# Antibody Fv mutants against inosine/xanthosine triphosphatase

The antibody Fv covered one face of a helix on inosine/xanthosine triphosphatase from Gammaproteobacteria, together with a neighboring loop and two strands joined by a turn. The helix presented alanine and isoleucine among asparagines and arginines, the loop carried a glutamate, and the strands and turn mixed acidic and basic side chains.

Target sequence: MHHVVSATTNPAKIQAILQAFDEIFGEGSCHIESVSVESGVPEQPFGSEETRAGARNRVANARIAQPHADFWVAIEAGIDDGSTFSWVVIESADRRGEARSATPAVA

Starting design: VH: EVQLVESGGGLVQPGGSLRLSCAASGFTISSYFMHWVRQAPGKGLEWVAGIKLSSGSTYYADSVKGRFTISADTSKNTAYLQMNSLRAEDTAVYYCARPIPGHYAILEYWGQGTLVTVSS VL: DIQMTQSPSSLSASVGDRVTITCRASQDIIDYLAWYQQKPGKAPKLLISWGDELQSGVPSRFSGSGSGTDFTLTISSLQPEDFATYYCQQFRELPITFGQGTKVEIK

Modelled complex:
């Protein structure tokens, strides 16, 4: 059983996180807990770097809010040249993974 | 212009108490973490306590747990450190600090510090 | 708790020198590291966050590098105003912890 902390309370983003972890680890293998944390960037960030910074901040803050978990995940949506995209940041105890989507993964 | 101004330091005997204040201006503390970091004379920096204003959650270094209490009054835009059962090793300059927006501990703004001396 | 060990404890250098300060974490902190400068009688000043991100207004002669457990602050050409004590700080977890400091003195 993996304990996954979502750095967002947005239901669509939480569901996307659950689906992704179920695909990787198997259905019913993960417990999702959500925490409300700040991003430190505007609600709709402009450009890739601001959006990535927001996601990274959410993960860092989520780790403080719930320090005892296997994974911490944030999804931050942003705008770049009129198109929406997202950054996903995932951390475990000693690893960070990041990915950008041209279309928001959850919203 | 963000400013943090500490006050309340002074000379106190071991076992005594002091309350430090950190008056903030140029921003509203309610959406930030606020921290106290101390520096003993000629020594390095030691984190003491932090408070997440949005939730009221408080965090302490082991060296001060049970003796110090961090708090805040958002109506006065001020954070506090109540220091009880003071010991000689608590002698230090005490800084308050605010992180960058949206982060808990990358400390962007610092006050000038207030000196606490604990001596017989 | 995560211990931060800086080296050297002090160094002497001339204006124009390249200065390198190292910081080692007792466990993997990915890139959760900040660098501060402190002059006598003054509060610390944030220079670098996330291991290598220069704060606004900090001169470009300052740079950070490293990840995991080993980090470096470099001053490419030391200036008179750079004589100070430098601290690293981890923000991977609470309690946040600082290195013991590196004093940079004029030769």
């Amino acid at each position: 059983m993996h304990h996954v902390v979502s750095a967002t309370t947005n239901p669509a983003k939480i569901q996307a996180i659950l689906q992704a972890f179920d695909e990787i680890f198997g259905e019913g293998s993960c417990h999702i807990e959500s925490v409300s944390v700040e991003s430190g960037v505007p609600e709709q960030p402009f450009g890739s770097e601001e959006t990535r910074a927001g996601a990274r901040n959410r993960v860092a803050n989520a780790r403080i809010a719930q320090p005892h978990a296997d994974f911490w995940v944030a999804i931050e949506a942003g705008i770049d040249d009129g198109s929406t995209f997202s950054w996903v940041v995932i951390e475990s105890a000693d690893r960070r993974g990041e990915a950008r989507s041209a279309t928001p993964a959850v919203a | 212009e963000v400013q943090l101004v500490e006050s309340g330091g002074g000379l106190v005997q071991p076992g005594g108490s002091l309350r430090l204040s950190c008056a903030a201006s140029g921003f509203t503390i309610s959406s930030y973490f606020m921290h106290w970091v101390r520096q003993a004379p000629g020594k390095g920096l030691e984190w003491v306590a932090g408070i997440k204003l949005s939730s009221g959650s408080t965090y302490y270094a082991d060296s001060v747990k049970g003796r110090f209490t961090i708090s805040a009054d958002t109506s006065k835009n001020t954070a506090y450190l109540q220091m009880n059962s003071l010991r000689a090793e608590d002698t230090a300059v005490y800084y308050c600090a605010r992180p960058i927006p949206g982060h808990y501990a990358i400390l962007e703004y610092w006050g000038q510090g207030t000196l606490v001396t604990v001596s017989s | 708790d995560i211990q931060m060990t800086q080296s050297p404890s002090s160094l002497s250098a001339s204006v124009g020198d390249r200065v390198t300060i190292t910081c080692r974490a007792s466990q993997d902190i990915i890139d959760y590291l900040a660098w501060y400068q402190q002059k006598p009688g003054k509060a610390p000043k944030l220079l670098i966050s996330w291991g290598d991100e220069l704060q606004s207004g900090v001169p470009s002669r300052f740079s950070g590098s490293g990840s995991g457990t080993d980090f470096t602050l470099t001053i490419s050409s030391l200036q008179p105003e750079d004589f100070a004590t430098y601290y690293c700080q981890q923000f991977r977890e609470l309690p946040i912890t600082f290195g013991q400091g590196t004093k940079v003195e004029i030769k």

Residues were numbered sequentially along each chain, not by an antibody scheme. All structures and all gains or losses in binding were computed, and none was checked by experiment.

At the start, the third heavy-chain loop met target Ala60, Asn61 and Ile64. The light chain spanned the helix and strands, forming salt bridges with target Arg56, Glu91 and Arg96. Each mutant was compared with the reference, the highest-ranked design up to that point.

## Light-chain Asp31Trp, Glu53Tyr, Arg92Tyr and Glu93Phe

This mutant ranked far lower than the starting design, which remained the reference. Light-chain Asp31, Glu53 and Arg92 had formed salt bridges with target Arg96, Arg56 and Glu91, respectively, while light-chain Glu93 had only grazed the helix. Neutral aromatic rings cannot preserve those charge pairs, a likely reason for the drop. The mutant could not be placed reliably on the target, so its own contacts were unknown.

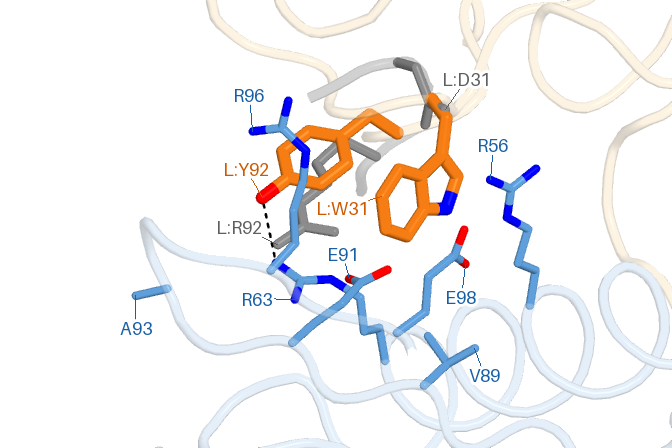
Light-chain Arg92Tyr and Asp31Trp, with old side chains in gray, new ones in orange, and target residues including Arg63, Glu91 and Arg96 in blue. Dashes in these pictures mark polar contacts in a single prediction; only those that persist from model to model count as bonds in the text.

## Heavy-chain Ser54Gly and Gly102Ser; light-chain Asp31Glu and Tyr32Phe

These mutations gave a much poorer predicted binder and were discarded. No dependable binding geometry emerged. Although the substitutions were conservative, phenylalanine lacked the hydroxyl of light-chain Tyr32, which had hydrogen-bonded to target Glu91. The others may have disturbed the salt bridge from light-chain Asp31 to target Arg96, or the backbone hydrogen bond from heavy-chain Gly102 to target Asn61.

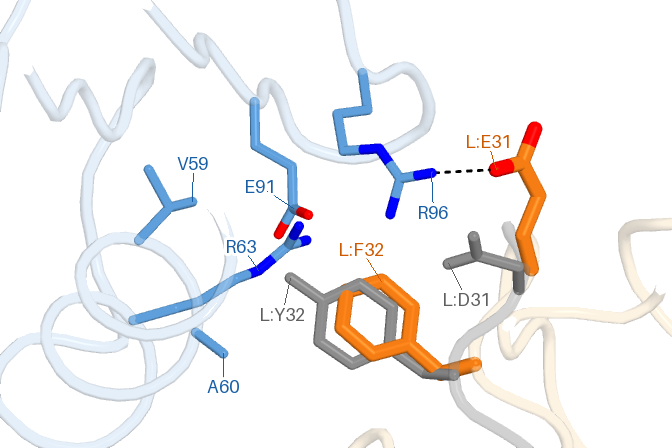
Light-chain Tyr32Phe and Asp31Glu beside target Ala60, Glu91 and Arg96.

## Heavy-chain His103Gln

With His103Gln the modelled interaction got stronger, and this mutant became the reference. The histidine had only brushed target Asn57, Ala60 and Asn61, whereas glutamine hydrogen-bonded to Asn57. A flexible amide that can both donate and accept hydrogen bonds suits an asparagine partner. That gain apparently outweighed the loss of heavy-chain Tyr59 packing against target Ile64 and of the backbone hydrogen bond from heavy-chain Tyr104 to target Asn61.

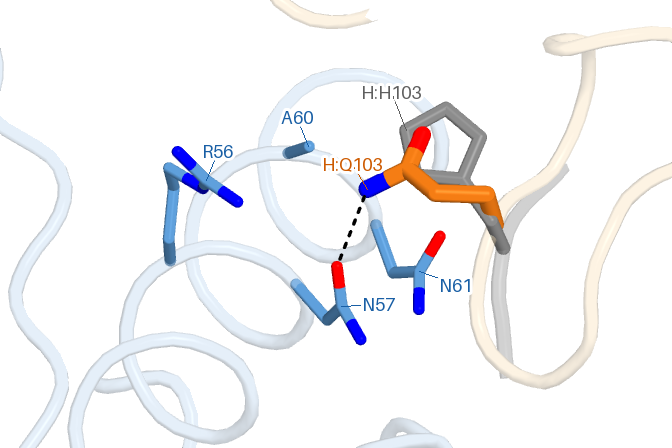
Heavy-chain His103Gln with target Arg56, Asn57, Ala60 and Asn61.

## Heavy-chain Phe33Gly, Pro101Arg, Tyr104Asp and Ala105Val

The combination was superior by the score, and all four mutations were carried forward. Heavy-chain Val105 packed against target Ile64, a good hydrophobic match, where alanine had made no lasting contact. Heavy-chain Arg101 rested on target Gly40, which proline had scarcely reached, and heavy-chain Gly33 gave up only a marginal contact.

Heavy-chain Asp104 exchanged tyrosine's packing on target Ile64 for packing and a backbone hydrogen bond with target Asn61, but brought its negative charge near target Glu38. Elsewhere, light-chain Trp50 gained contact with target Ala60, and light-chain Arg92 lost its bonds to target Glu91 and Ser92. No single mutation could be credited for the net gain.

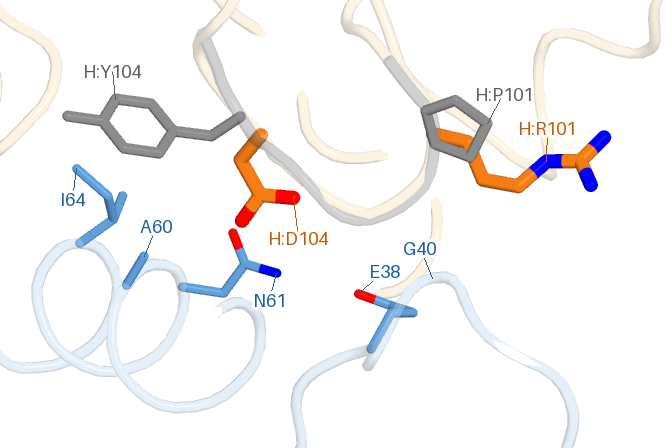
Heavy-chain Tyr104Asp and Pro101Arg near target Glu38, Gly40, Asn61 and Ile64.

## Light-chain Ile30Trp, Tyr32Asn, Trp50Tyr and Arg92Trp

The modelled interaction became far weaker with this set, and the reference stood. Light-chain Ile30 had fitted against target Glu91, Asp94, Arg95 and Arg96, while light-chain Tyr32 and Trp50 had covered target Ala60. Adding bulk by the strands while shrinking the aromatic cover of the helix may have spoiled the fit, though the mutant complex was too uncertain to show this.

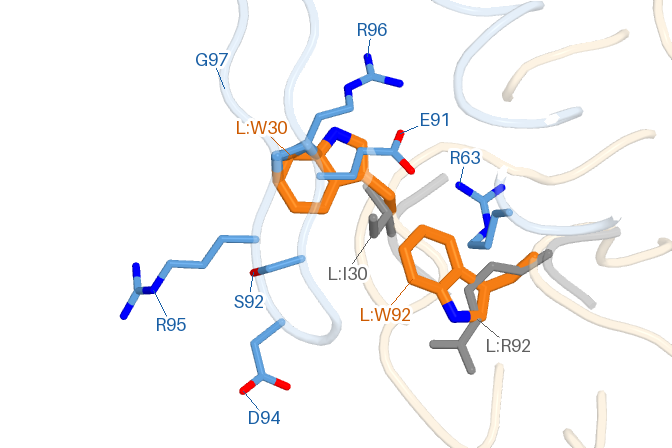
Light-chain Ile30Trp and Arg92Trp with target Arg63, Glu91, Asp94, Arg95 and Arg96.

## Heavy-chain Gly102Ala; light-chain Phe91Ser, Arg92Ile and Glu93Arg

This mutant ranked lower and was not kept. Heavy-chain Ala102 lost glycine's backbone hydrogen bond to target Asn61, and heavy-chain Asp104 lost its hold on the same residue. Light-chain Ile92 still lay against target Arg63 but could not replace arginine's hydrogen bond to the backbone of target Ala93. Light-chain positions 91 and 93 stayed peripheral, and light-chain Trp50 came away from target Arg56. New contacts from heavy-chain Arg101 to target Asn57 and from heavy-chain Gln103 to target Val37 seemingly failed to compensate.

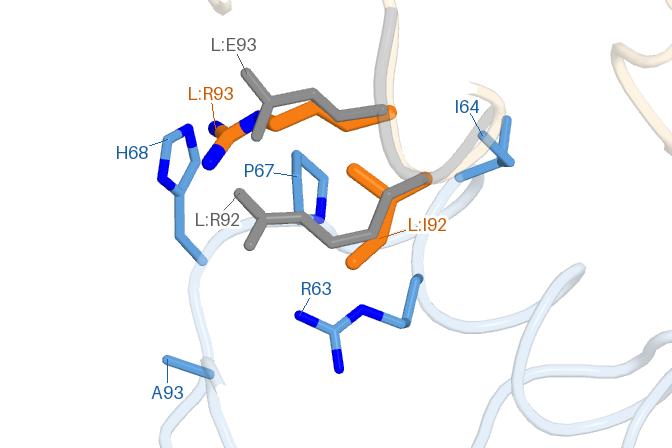
Light-chain Arg92Ile and Glu93Arg near target Arg63, Ile64, Pro67 and Ala93.

## Heavy-chain Ser54Asn and Asp104Arg; light-chain Tyr32Asp and Trp50Tyr

By the score, this mutant was greatly inferior to the reference. It had no credible placement, leaving only the old contacts as evidence. Aspartate at light-chain position 32 removed a ring from target Ala60 and would have put a negative charge near target Glu91. Heavy-chain Arg104 could in principle have complemented target Glu38, the hydrogen-bond partner of heavy-chain Ser54, but any such benefit was hidden in the combination.

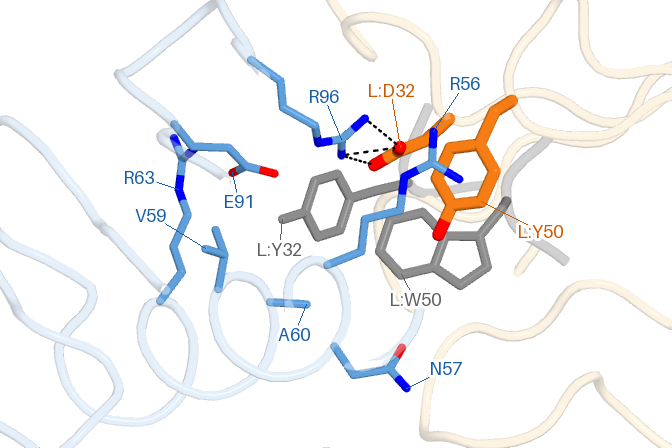
Light-chain Tyr32Asp and Trp50Tyr alongside target Arg56, Ala60 and Glu91.

## Heavy-chain Lys52Val and Asp104Ala; light-chain Tyr32Val and Glu93Gly

A far poorer predicted binder resulted, so the reference was unchanged. Valine could supply neither the salt bridge from heavy-chain Lys52 to target Glu38 nor the hydrogen bond from light-chain Tyr32 to target Glu91. Losing polar partners on both sides of the helix plausibly contributed, but there was no trustworthy complex to inspect.

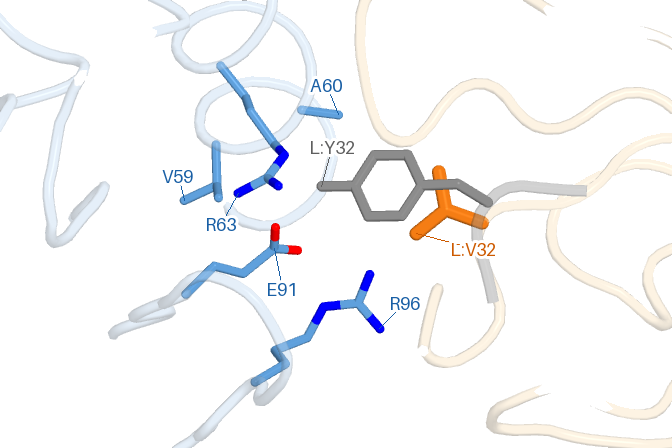
Light-chain Tyr32Val with target Val59, Ala60, Arg63 and Glu91.

## Light-chain Gly51Ala

Gly51Ala left the ranking essentially unchanged and was not adopted. Neither residue made persistent contact with the target, so the added methyl group appeared to be tolerated without contributing anything.

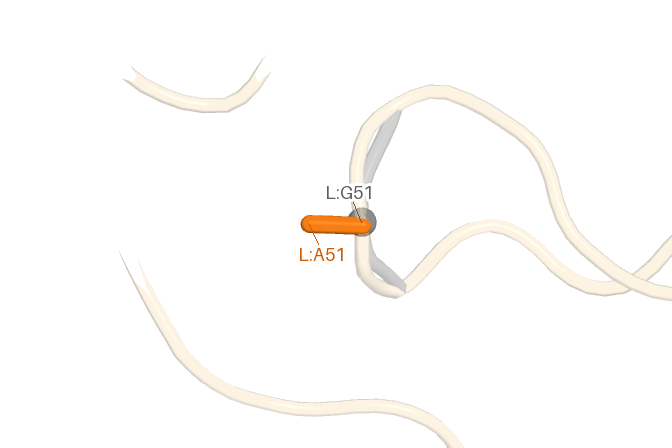
Light-chain Gly51Ala, with no target residue near enough to be drawn.

## Light-chain Asp31Gly, Trp50Phe, Arg92Thr and Leu94Asn

Together these mutations sharply weakened the modelled interaction, and they were dropped. The mutant's position on the target was unresolved. Glycine removed the charge that had paired with target Arg96, and phenylalanine offered less surface to target Arg56 and Ala60. Threonine was probably too short to reach the backbone of target Ala93, while asparagine replaced a hydrophobic partner of target Ile64 with a polar one.

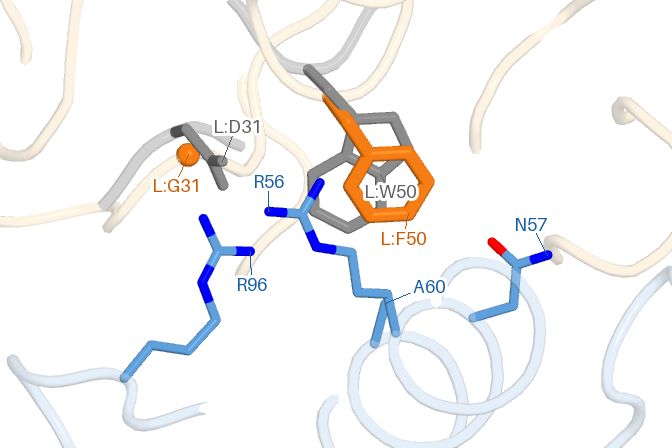
Light-chain Trp50Phe and Asp31Gly beside target Arg56, Asn57, Ala60 and Arg96.

## Heavy-chain Lys52Tyr, Arg101Leu and Gln103Asp; light-chain Trp50Gln

The mutant ranked much lower and did not replace the reference. It lacked the lysine that had paired with target Glu38, the glutamine that had bonded to target Asn57, and the arginine that had lain on target Gly40. The tryptophan ring over target Arg56 and Ala60 was also gone. Any of these losses could have mattered, and the prediction was too uncertain to reveal replacement contacts.

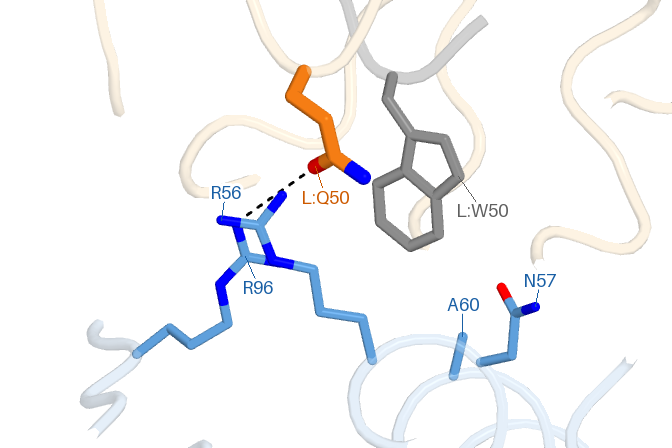
Light-chain Trp50Gln near target Arg56, Asn57 and Ala60.

## Heavy-chain Gly102Tyr and Val105Gln; light-chain Asp28Phe and Ile30Leu

This set was far inferior by the score and was left behind. Heavy-chain Tyr102 reached target Gly40 and Val41, and its backbone bonded to target Asn57 instead of Asn61. Heavy-chain Asp104 also lost target Asn61, as it had in the mutant containing Gly102Ala, suggesting that a side chain at position 102 shifted the loop. Heavy-chain Gln105 retained contact with target Ile64.

Light-chain Phe28 and Leu30 both lost packing with target Asp94, and the leucine also let go of target Arg96. Restored contacts from heavy-chain Tyr59 to target Ile64 and from light-chain Arg92 to target Glu91 and Ser92 were evidently insufficient.

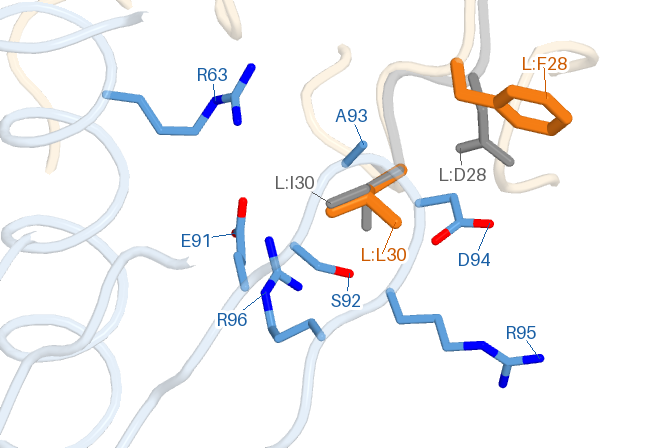
Light-chain Ile30Leu and Asp28Phe with target Glu91, Ala93, Asp94, Arg95 and Arg96.

## Heavy-chain Gly33Phe, Arg101Pro and Asp104Tyr; light-chain Asp28Asn

These mutations produced a better predicted binder, which became the reference. The heavy-chain changes restored starting residues while leaving Gln103 and Val105 in place. In this setting, heavy-chain Tyr104 packed against target Val37, Glu38, Asn61 and Ile64, hydrogen-bonded to Glu38, and kept the backbone bond to Asn61. Heavy-chain Phe33 settled against target Ile64, while heavy-chain Pro101 only skimmed target Gly40.

Light-chain Asn28 preserved the packing on target Asp94 without aspartate's charge. Relief of repulsion at target Glu38 and Asp94, along with broader aromatic packing, offered a reasonable explanation, although the contributions were not separated.

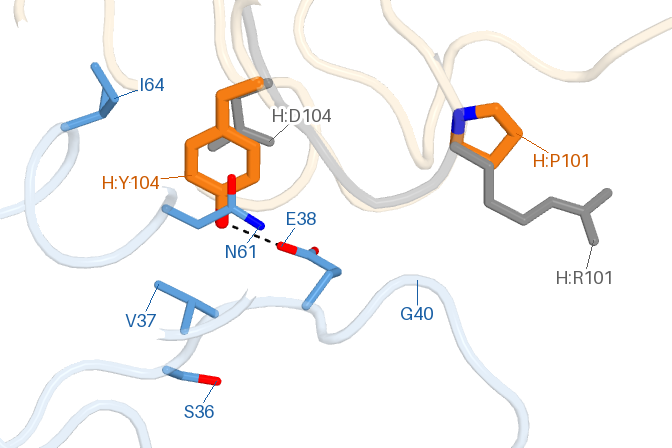
Heavy-chain Asp104Tyr and Arg101Pro among target Val37, Glu38, Gly40, Asn61 and Ile64.

## Light-chain Arg92Lys

Arg92Lys ranked about level with the reference, and arginine was retained. Lysine likewise lay against target Arg63, despite their shared charge, and hydrogen-bonded to the backbone of target Ala93. Light-chain Tyr32 gained contact with target Arg63 to no evident effect. Either long hydrogen-bond donor seemed adequate.

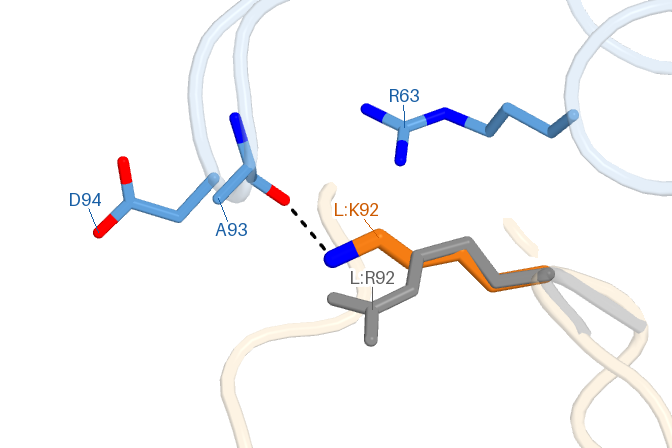
Light-chain Arg92Lys beside target Arg63, Ala93 and Asp94.

## Light-chain Tyr32Asn

The modelled interaction got weaker with Tyr32Asn alone, so tyrosine stayed. Asparagine hydrogen-bonded to target Arg63 but lost the packing on target Ala60 and Glu91 and the hydrogen bond to Glu91. Light-chain Arg92 gained bonds to target Arg63, Glu91 and Ser92 without making up the difference. The tyrosine's ring and hydroxyl together appeared to be worth more than these polar replacements.

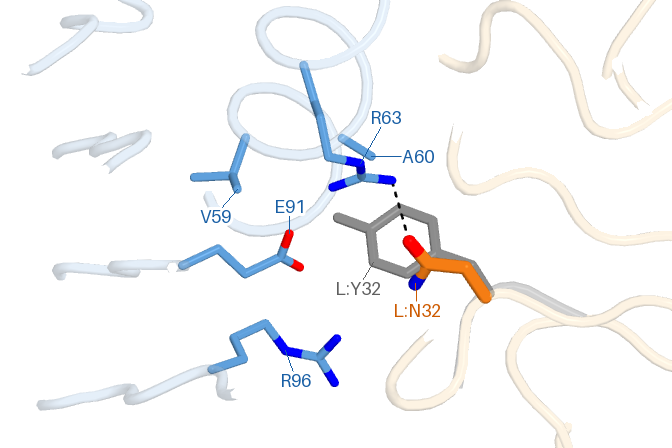
Light-chain Tyr32Asn with target Ala60, Arg63 and Glu91.

## Final design: heavy-chain His103Gln and Ala105Val; light-chain Asp28Asn

Best design overall: VH: EVQLVESGGGLVQPGGSLRLSCAASGFTISSYFMHWVRQAPGKGLEWVAGIKLSSGSTYYADSVKGRFTISADTSKNTAYLQMNSLRAEDTAVYYCARPIPGQYVILEYWGQGTLVTVSS VL: DIQMTQSPSSLSASVGDRVTITCRASQNIIDYLAWYQQKPGKAPKLLISWGDELQSGVPSRFSGSGSGTDFTLTISSLQPEDFATYYCQQFRELPITFGQGTKVEIK

With these three net mutations, the design ranked far higher than the start, and its interface was predicted with confidence. Only His103Gln had been tested alone.

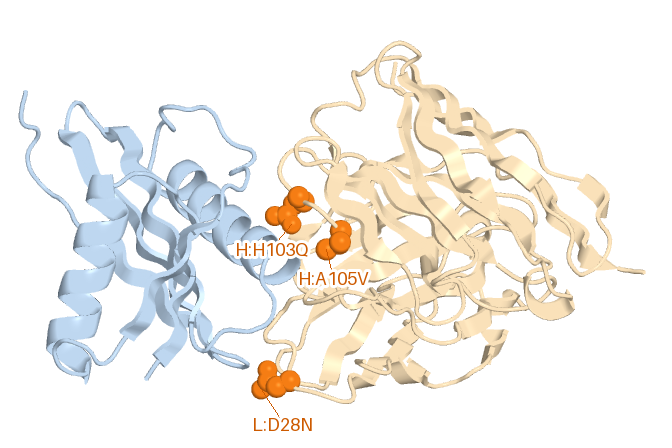
The whole final complex, with the target in pale blue, the binder in pale orange, and side chains that differ from the start as orange spheres.

## What the predictions favored

Along the target helix, the predictions favored hydrogen bonds beside hydrophobic cover. An amide at heavy-chain position 103 suited target Asn57, while the backbones of heavy-chain Gly102 and Tyr104 engaged target Asn61. Heavy-chain Phe33, Tyr104 and Val105 and light-chain Leu94 surrounded target Ile64, with the tyrosine also bonding to target Glu38.

On the light chain, the preferred designs kept large aromatics, Tyr32 and Trp50, over target Ala60, and branched Ile30 against the strands. Acidic light-chain residues at 31 and 53 paired with target Arg96 and Arg56. Arginine or lysine served at light-chain position 92, and a neutral amide at light-chain position 28 fitted beside target Asp94.

The predictions disfavored shrinking light-chain Tyr32 to asparagine. Less directly, because the evidence came from combined mutations, they argued against removing the salt bridges to target arginines, replacing light-chain Trp50, adding a side chain at heavy-chain Gly102, or leaving acidic groups next to target Glu38 and Asp94.